Target, a PASTA domain-containing protein from Micromonosporaceae: MAGIGAIVGGDSTPEASAKPSAQAVAAPAVTSVAPTTPVAPTTTAASPTAPVTTAPVPPPAPTTVVMPNLVGMNAAVAEDKLKQLGLTNIRFGSQDPNDTFVVLPQNWTVTKQSHKKGTKVGLDELVVLTCTKQR

Starting design, an 80-residue minibinder: NLRERNRRMIRERSSGLVAQFEALTAGTDDPGERLAFRARFVRNSNDDVALAPPSKRPLYYRLQRVTLRQIDRIIARRAQ

Here is the predicted structure of the unmutated complex.
């Protein structure tokens, strides 16, 4: 009980002014919404009946991707691969009893993935990679 | 530029580690258990950074410090 230094760390101003989450959260969400929230153009194809291709249609970016096989891959490499696919919500877990936190993924190997290969995964959906530390 | 990439890496990695800390400690009212996970984070982080090239260690210790600051805020809030 008294062996913990948490109480000794002073009690006041745990500090809220360093609320970093505010900036990061706002920007990504807005960007996500803004993948061309030209609110209405979803009916784009209908607008004019004329031409073959309405205004060189850049189709909206897909909202899902297909999960690759990451098992056996270096966890940093696996993370990069998922980011290249557009996934943004990636977490690591450890199957090792004494090494709970995957601090530097480059030291770890993926042993399991939360979504099987071939599964469609939303870009904001949480993906958890279970890892074991390389020795 | 490099400064922004490093800041982004720290923010992203730290956020995941803090979320893991929160998940591991969400079901406990025991402050000792929260401190035990904090200590485990420090040990796990030191072990990982020791494997990094010496030129990268300052960056990774910065990651550790940023993450610990957030962990300590959680511990302080939950101590009320």
């Amino acid at each position: 009980m008294a062996g913990i230094g948490a109480i000794v760390g002073g009690d006041s101003t745990p500090e809220a002014s360093a609320k970093p989450s505010a900036q990061a959260v706002a920007a990504p969400a807005v960007t996500s919404v803004a993948p061309t929230t030209p609110v209405a153009p979803t009916t784009t194809a209908a607008s004019p009946t004329a031409p073959v291709t309405t205004a060189p249609v850049p189709p909206p970016a897909p909202t899902t991707v297909v999960m690759p096989n990451l098992v056996g891959m270096n966890a940093a490499v696996a993370e990069d691969k998922l980011k290249q696919l557009g996934l943004t919500n990636i977490r690591f877990g450890s199957q090792d009893p004494n090494d709970t936190f995957v601090v530097l993924p480059q030291n770890w190997t993926v042993t399991k993935q939360s979504h099987k290969k071939g599964t469609k995964v939303g870009l904001d959906e949480l993906v958890v990679l279970t890892c074991t530390k390389q020795r | 530029n490099l400064r922004e990439r490093n800041r982004r890496m720290i923010r992203e990695r730290s956020s995941g580690l803090v979320a893991q800390f929160e998940a591991l400690t969400a079901g406990t009212d025991d402050p000792g258990e929260r401190l035990a996970f904090r200590a485990r984070f420090v040990r796990n982080s030191n072990d990982d950074v020791a494997l990094a090239p010496p030129s990268k260690r300052p960056l990774y210790y910065r990651l550790q410090r940023v993450t610990l600051r957030q962990i300590d805020r959680i511990i302080a809030r939950r101590a009320q």

The site centres on a target loop, Pro97 to Asn107, which offers backbone hydrogen bonds and the hydrophobic Phe101, Val103 and Leu104. Binder helices 1 and 2 surround target Phe101, helix 1 also reaches target Glu79 and Lys83, and helix 3 meets target Leu104 and Gln106. All structures and outcomes here are computed, not measured.

## Variant 1

With Gly16Trp/Ala19Tyr/Arg43Tyr/Leu63Thr in place, predicted binding is far weaker than for the starting design. Both new helix 1 rings contact target Arg91, but binder position 43 loses its hydrogen bond to the target Asn98 backbone. The binder shifts, possibly to accommodate the added bulk.

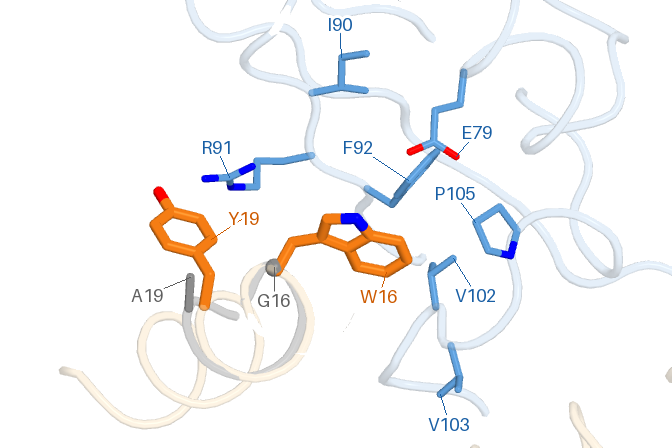
Gly16Trp/Ala19Tyr near target Arg91, Phe92 and Pro105, with old side chains gray, new ones orange and target residues blue. Each close-up shows one of several predicted models, with close polar atoms joined by dashes; a bond that most other predictions lack is treated as absent in the text.

## Variant 2

With Ser45Glu, the modelled target is engaged worse than by the working design, still the starting sequence. Either side chain touches target Val103, a hydrophobic neighbour that probably disfavors the larger, charged glutamate.

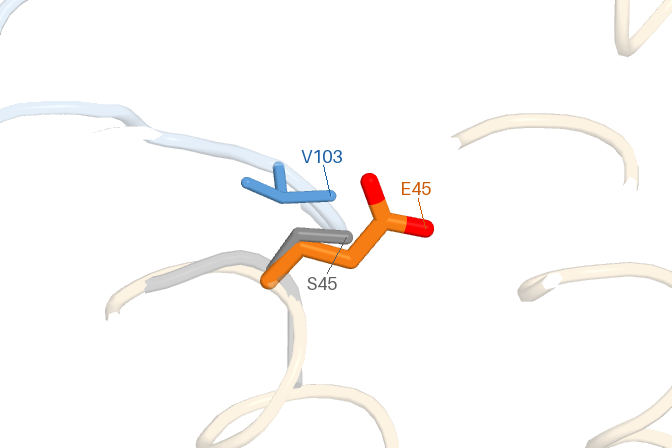
Ser45Glu beside target Val103.

## Variant 3

Glu12Asp/Ala19Leu/Tyr60Leu has much lower predicted affinity. The shorter aspartate loses the salt bridge to target Lys83, while binder Leu60 still meets target Leu104 but cannot hydrogen-bond to Gln106. Binder Leu19 gains packing against target Arg91, and the pose shifts.

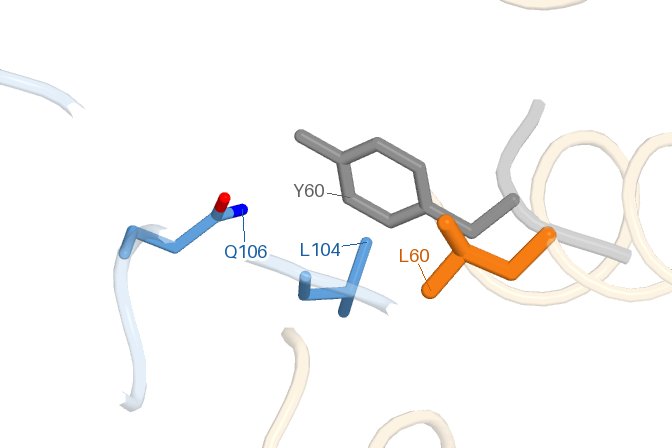
Tyr60Leu beside target Leu104 and Gln106.

## Variant 4

Asn44Arg is expected to weaken binding. The asparagine hydrogen-bonds to the target backbone at Asn98, Thr100 and Phe101. Arginine trades this network for a salt bridge to target Asp99, apparently a poor exchange, and sits near the like-charged target Lys133.

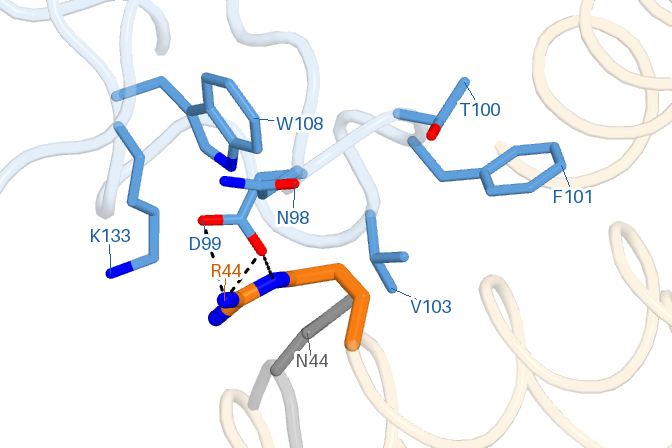
Asn44Arg among target Asn98 to Phe101 and Lys133.

## Variant 5

Predicted affinity after Arg13Lys stands above that of the working design, and the mutation is kept. Lysine preserves the salt bridge to target Glu79, leaves Pro105 and approaches the like-charged Lys83. The benefit may arise elsewhere: binder Gln20 moves its backbone hydrogen bond from target Thr100 to Val102 and gains packing there.

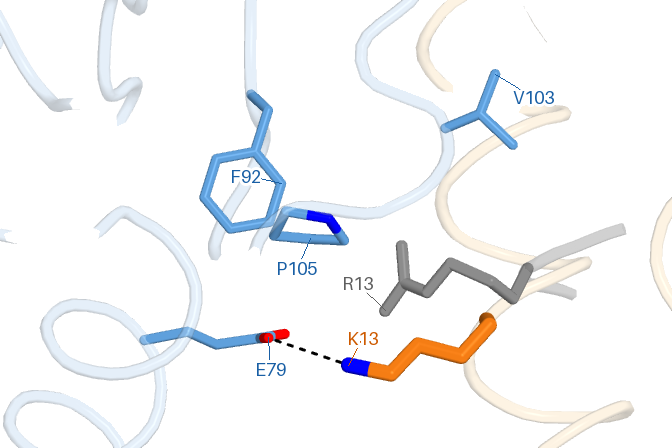
Arg13Lys near target Glu79 and Pro105.

## Variant 6

With Leu17Ala/Gln20Ile/Leu51Ile in place, computed binding is far weaker, and the binder cannot be placed reliably. Alanine shortens a side chain that covered target Val103, and isoleucine lacks the amide that bound the target Val102 backbone. Either change could contribute.

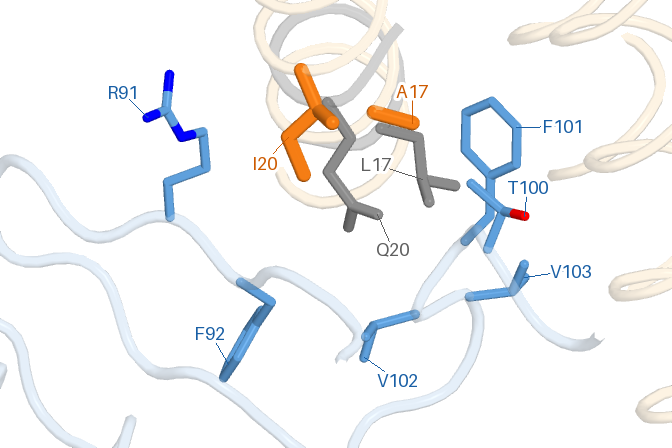
Leu17Ala/Gln20Ile overlaid on the earlier pose, near target Phe92 and Phe101 to Val103.

## Variant 7

With Phe37Tyr, the target is predicted to be engaged about as well as before. The ring exchanges contact with target Phe101 for Thr100, seemingly an even trade, and the working design is unchanged.

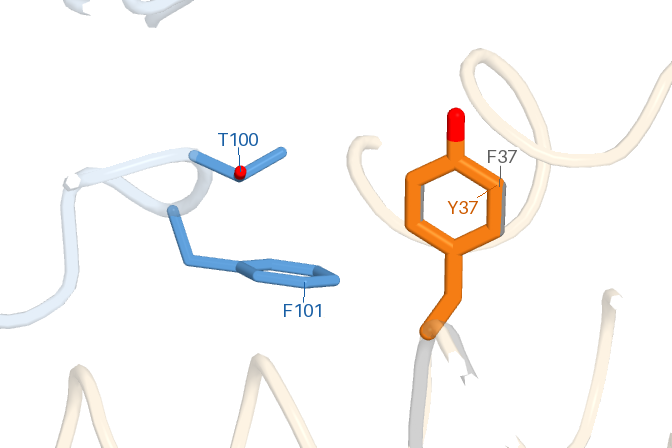
Phe37Tyr beside target Thr100 and Phe101.

## Variant 8

Asn1Ser/Ala36Gly/Phe37Tyr/Val49Ile has higher predicted affinity and becomes the working design. Binder Tyr37 now touches both target Thr100 and Phe101. Binder positions 1 and 36 make no lasting contact, and 49 still only grazes target Leu104. Since Phe37Tyr alone was neutral, the accompanying mutations seem to matter, though their contacts do not show how.

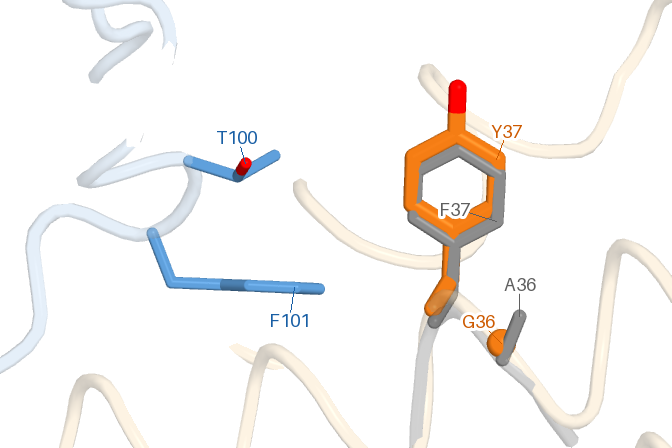
Ala36Gly/Phe37Tyr near target Thr100 and Phe101.

## Variant 9

There is reason to expect that Glu12Leu/Phe41Met/Ser45Gly makes binding much weaker. The salt bridge to target Lys83 disappears, and binder positions 41 and 45 both lose packing against target Val103. Glycine may also destabilize helix 2.

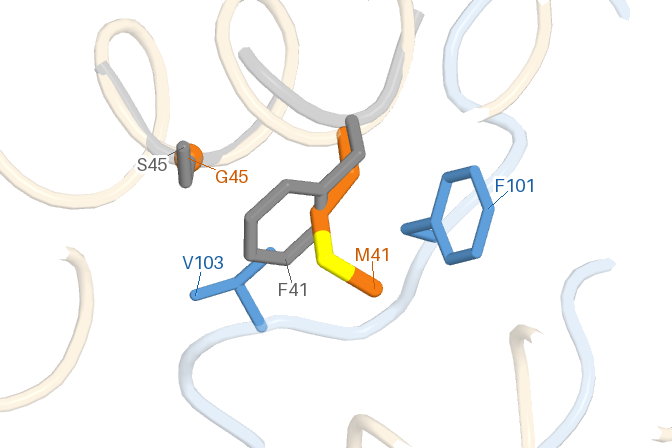
Phe41Met/Ser45Gly beside target Phe101 and Val103.

## Variant 10

Modelled affinity after Gln20Tyr/Ala23Gln/Tyr37Ile/Asn44Ile falls far below that of the working design. Binder positions 20, 37 and 44 all touch target Phe101, and binder Gln23 gains a hydrogen bond to target Arg91. However, the bonds from 20 and 44 to the target backbone vanish, suggesting that packing does not replace them.

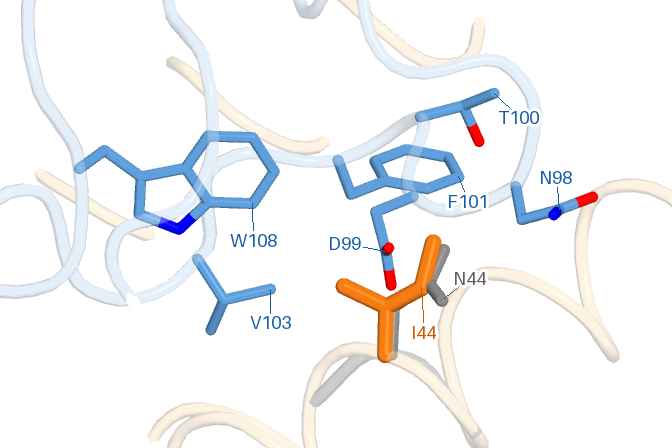
Asn44Ile against target Asn98 to Phe101.

## Variant 11

With Arg40Phe/Phe41Gln/Tyr60Met in place, predicted binding is far weaker, with no dependable bound arrangement. The mutations remove groups that hydrogen-bonded to target Thr100 and Gln106, as well as the ring spanning target Phe101 and Val103. Their separate costs are unresolved.

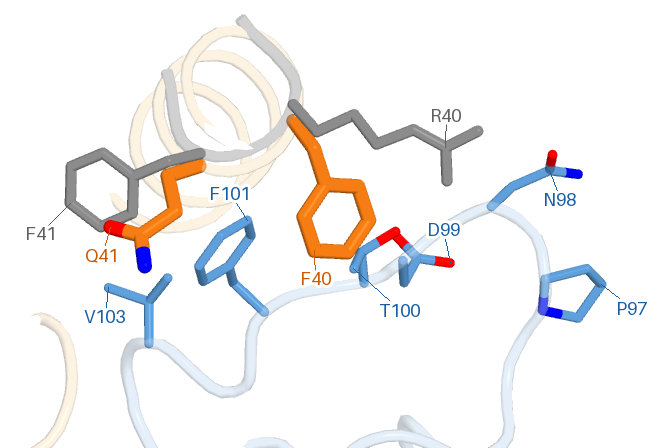
Arg40Phe/Phe41Gln overlaid on the earlier pose, near target Thr100, Phe101 and Val103.

## Variant 12

With Phe21Tyr/Phe41Pro/Asp48Ala/Ile49Val, modelled engagement is far worse and the pose is uncertain. Alanine cannot reproduce binder Asp48's hydrogen bonds to the target backbone, Asn107 and Trp108, or its salt bridge to target Lys133. Proline removes an interface ring and probably distorts helix 2.

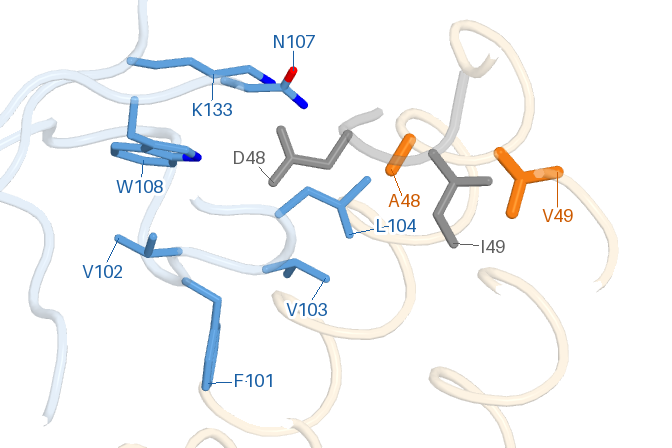
Asp48Ala/Ile49Val overlaid on the earlier pose, near target Leu104, Asn107, Trp108 and Lys133.

## Variant 13

Arg40Tyr has similar predicted affinity and is not adopted. Tyrosine keeps the packing against target Thr100 and Phe101 without the hydrogen bond to Thr100, suggesting that this bond is dispensable. Meanwhile, binder Tyr37 leaves target Phe101 and binder Ala19 meets target Arg91.

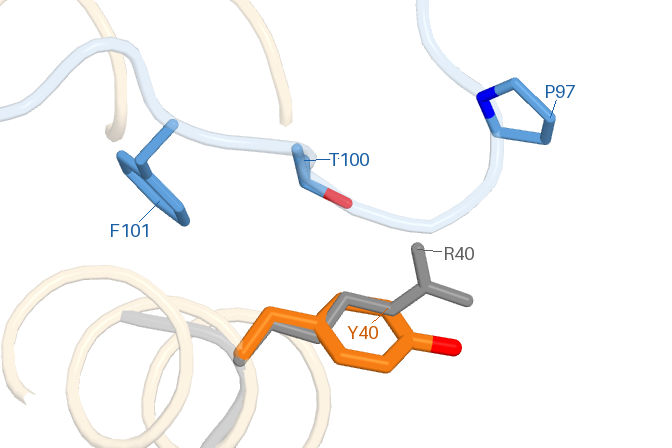
Arg40Tyr near target Pro97, Thr100 and Phe101.

## Variant 14

Ala23Lys/Arg40Gln/Asp48Gly/Tyr60Arg is expected to weaken binding greatly, and yields no trustworthy pose. The binder again lacks the Asp48 carboxylate, a plausible cause. It also loses the ring against target Leu104, and the new lysine could repel target Arg91.

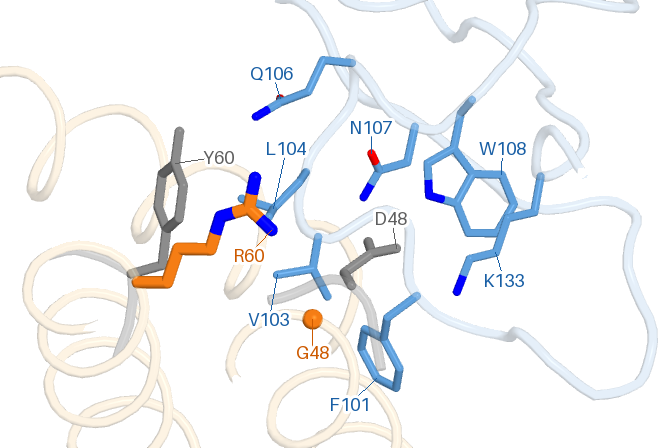
Asp48Gly/Tyr60Arg overlaid on the earlier pose, near target Leu104, Gln106, Trp108 and Lys133.

## Variant 15

Computed affinity after Ser1Asn/Lys13Ser/Ile49Val stands below that of the working design. Serine at binder position 13 forfeits the salt bridge to target Glu79, a likely cost. The other mutations undo part of variant 8 and may contribute despite unchanged contacts.

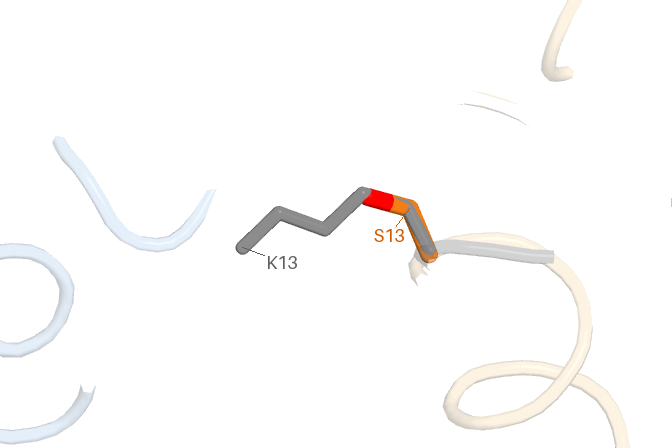
Lys13Ser, with no target residue near enough to draw.

## Variant 16

With Leu17Met/Gln20Leu/Asn44Ser/Tyr60Ser in place, predicted binding is far weaker and the binder's placement is unresolved. As in variant 10, both amides that held the target backbone are gone. Losing the tyrosine that met target Leu104 and Gln106 may compound this.

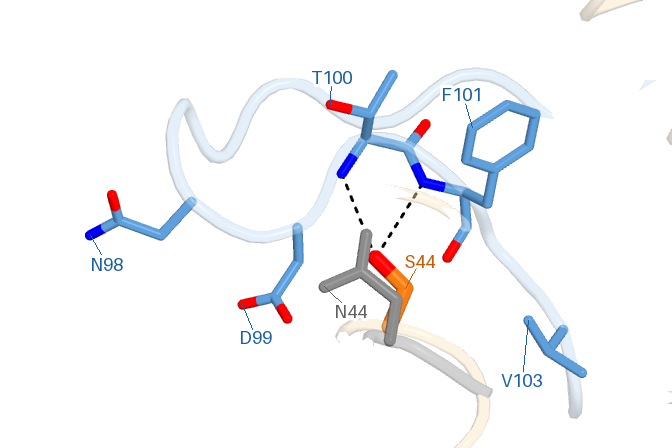
Asn44Ser near target Asn98 to Phe101.

## Variant 17

With Met9Phe/Ser45Ala/Gln70Arg, the target is predicted to be engaged better, and all three mutations are kept. Of these binder positions, only 45 steadily touches the target, at Val103. Alanine plausibly suits this nonpolar contact and favors the helix, but its effect is not isolated. Binder Ala19 also gains contact with target Arg91.

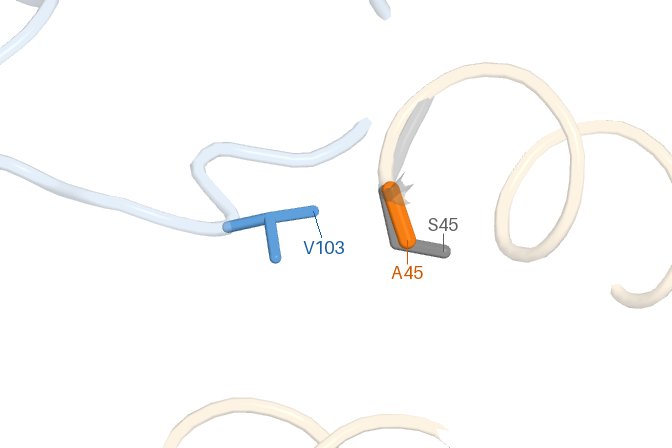
Ser45Ala beside target Val103.

## Variant 18

Gln20Ser/Ala23Gly/Leu24Glu/Arg40Gly has much lower predicted affinity. Binder Ser20 no longer reaches target Phe92 or Val102, and binder Glu24 loses target Phe101. The glycines give up packing on target Arg91, Thr100 and Phe101, so the loss probably reflects a broadly thinned interface.

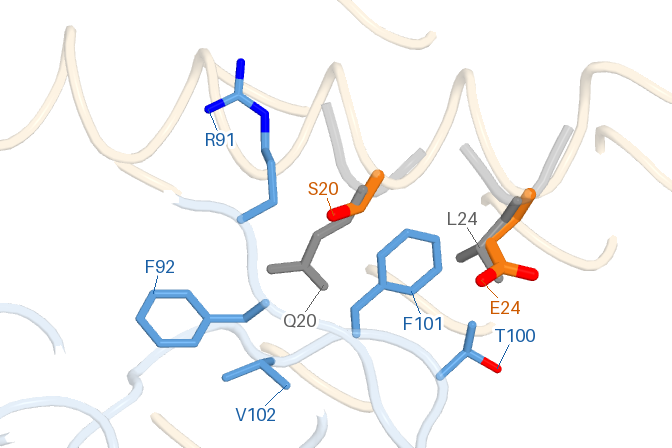
Gln20Ser/Leu24Glu near target Phe92 and Thr100 to Val102.

## Final design

The best design carries Asn1Ser/Met9Phe/Arg13Lys/Ala36Gly/Phe37Tyr/Ser45Ala/Val49Ile/Gln70Arg, from variants 5, 8 and 17. It is predicted to bind far better than the starting design, through a confidently modelled interface.

Final sequence: SLRERNRRFIREKSSGLVAQFEALTAGTDDPGERLGYRARFVRNANDDIALAPPSKRPLYYRLQRVTLRRIDRIIARRAQ

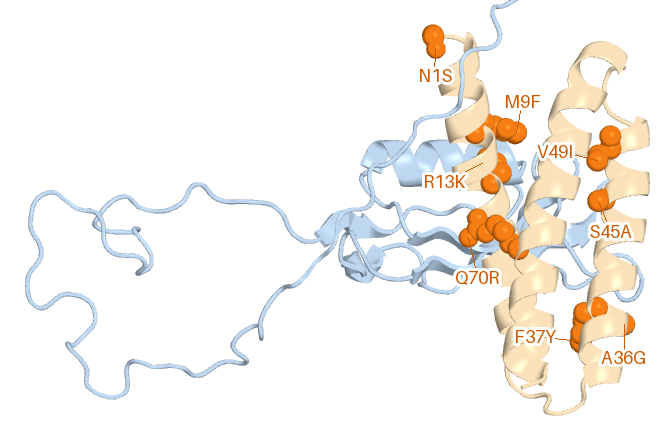
The final complex, with the target pale blue, the binder pale orange and side chains that differ from the start as orange spheres.

The predictions favor a binder that covers the loop's hydrophobic side chains while hydrogen-bonding to its backbone. Binder Leu17, Phe21, Leu24, Tyr37 and Phe41 supply nonpolar surface around target Phe101 and Val103, alongside a small, uncharged residue such as Ala45. Amides at binder positions 20 and 44 hold the backbone, as does the carboxylate at 48, which also pairs with target Lys133. At the edges, the favored designs keep Glu12 opposite target Lys83, Lys13 opposite target Glu79, and Tyr60 against target Leu104 and Gln106. Binder position 40 accepts arginine or tyrosine.

Single mutations argue against arginine at binder position 44 and glutamate at 45. Less directly, combined mutations argue against removing Gln20, Asp48 or the rings at 41 and 60, adding bulky aromatics at 16 and 19, or placing glycine or proline on the contact face of helix 2.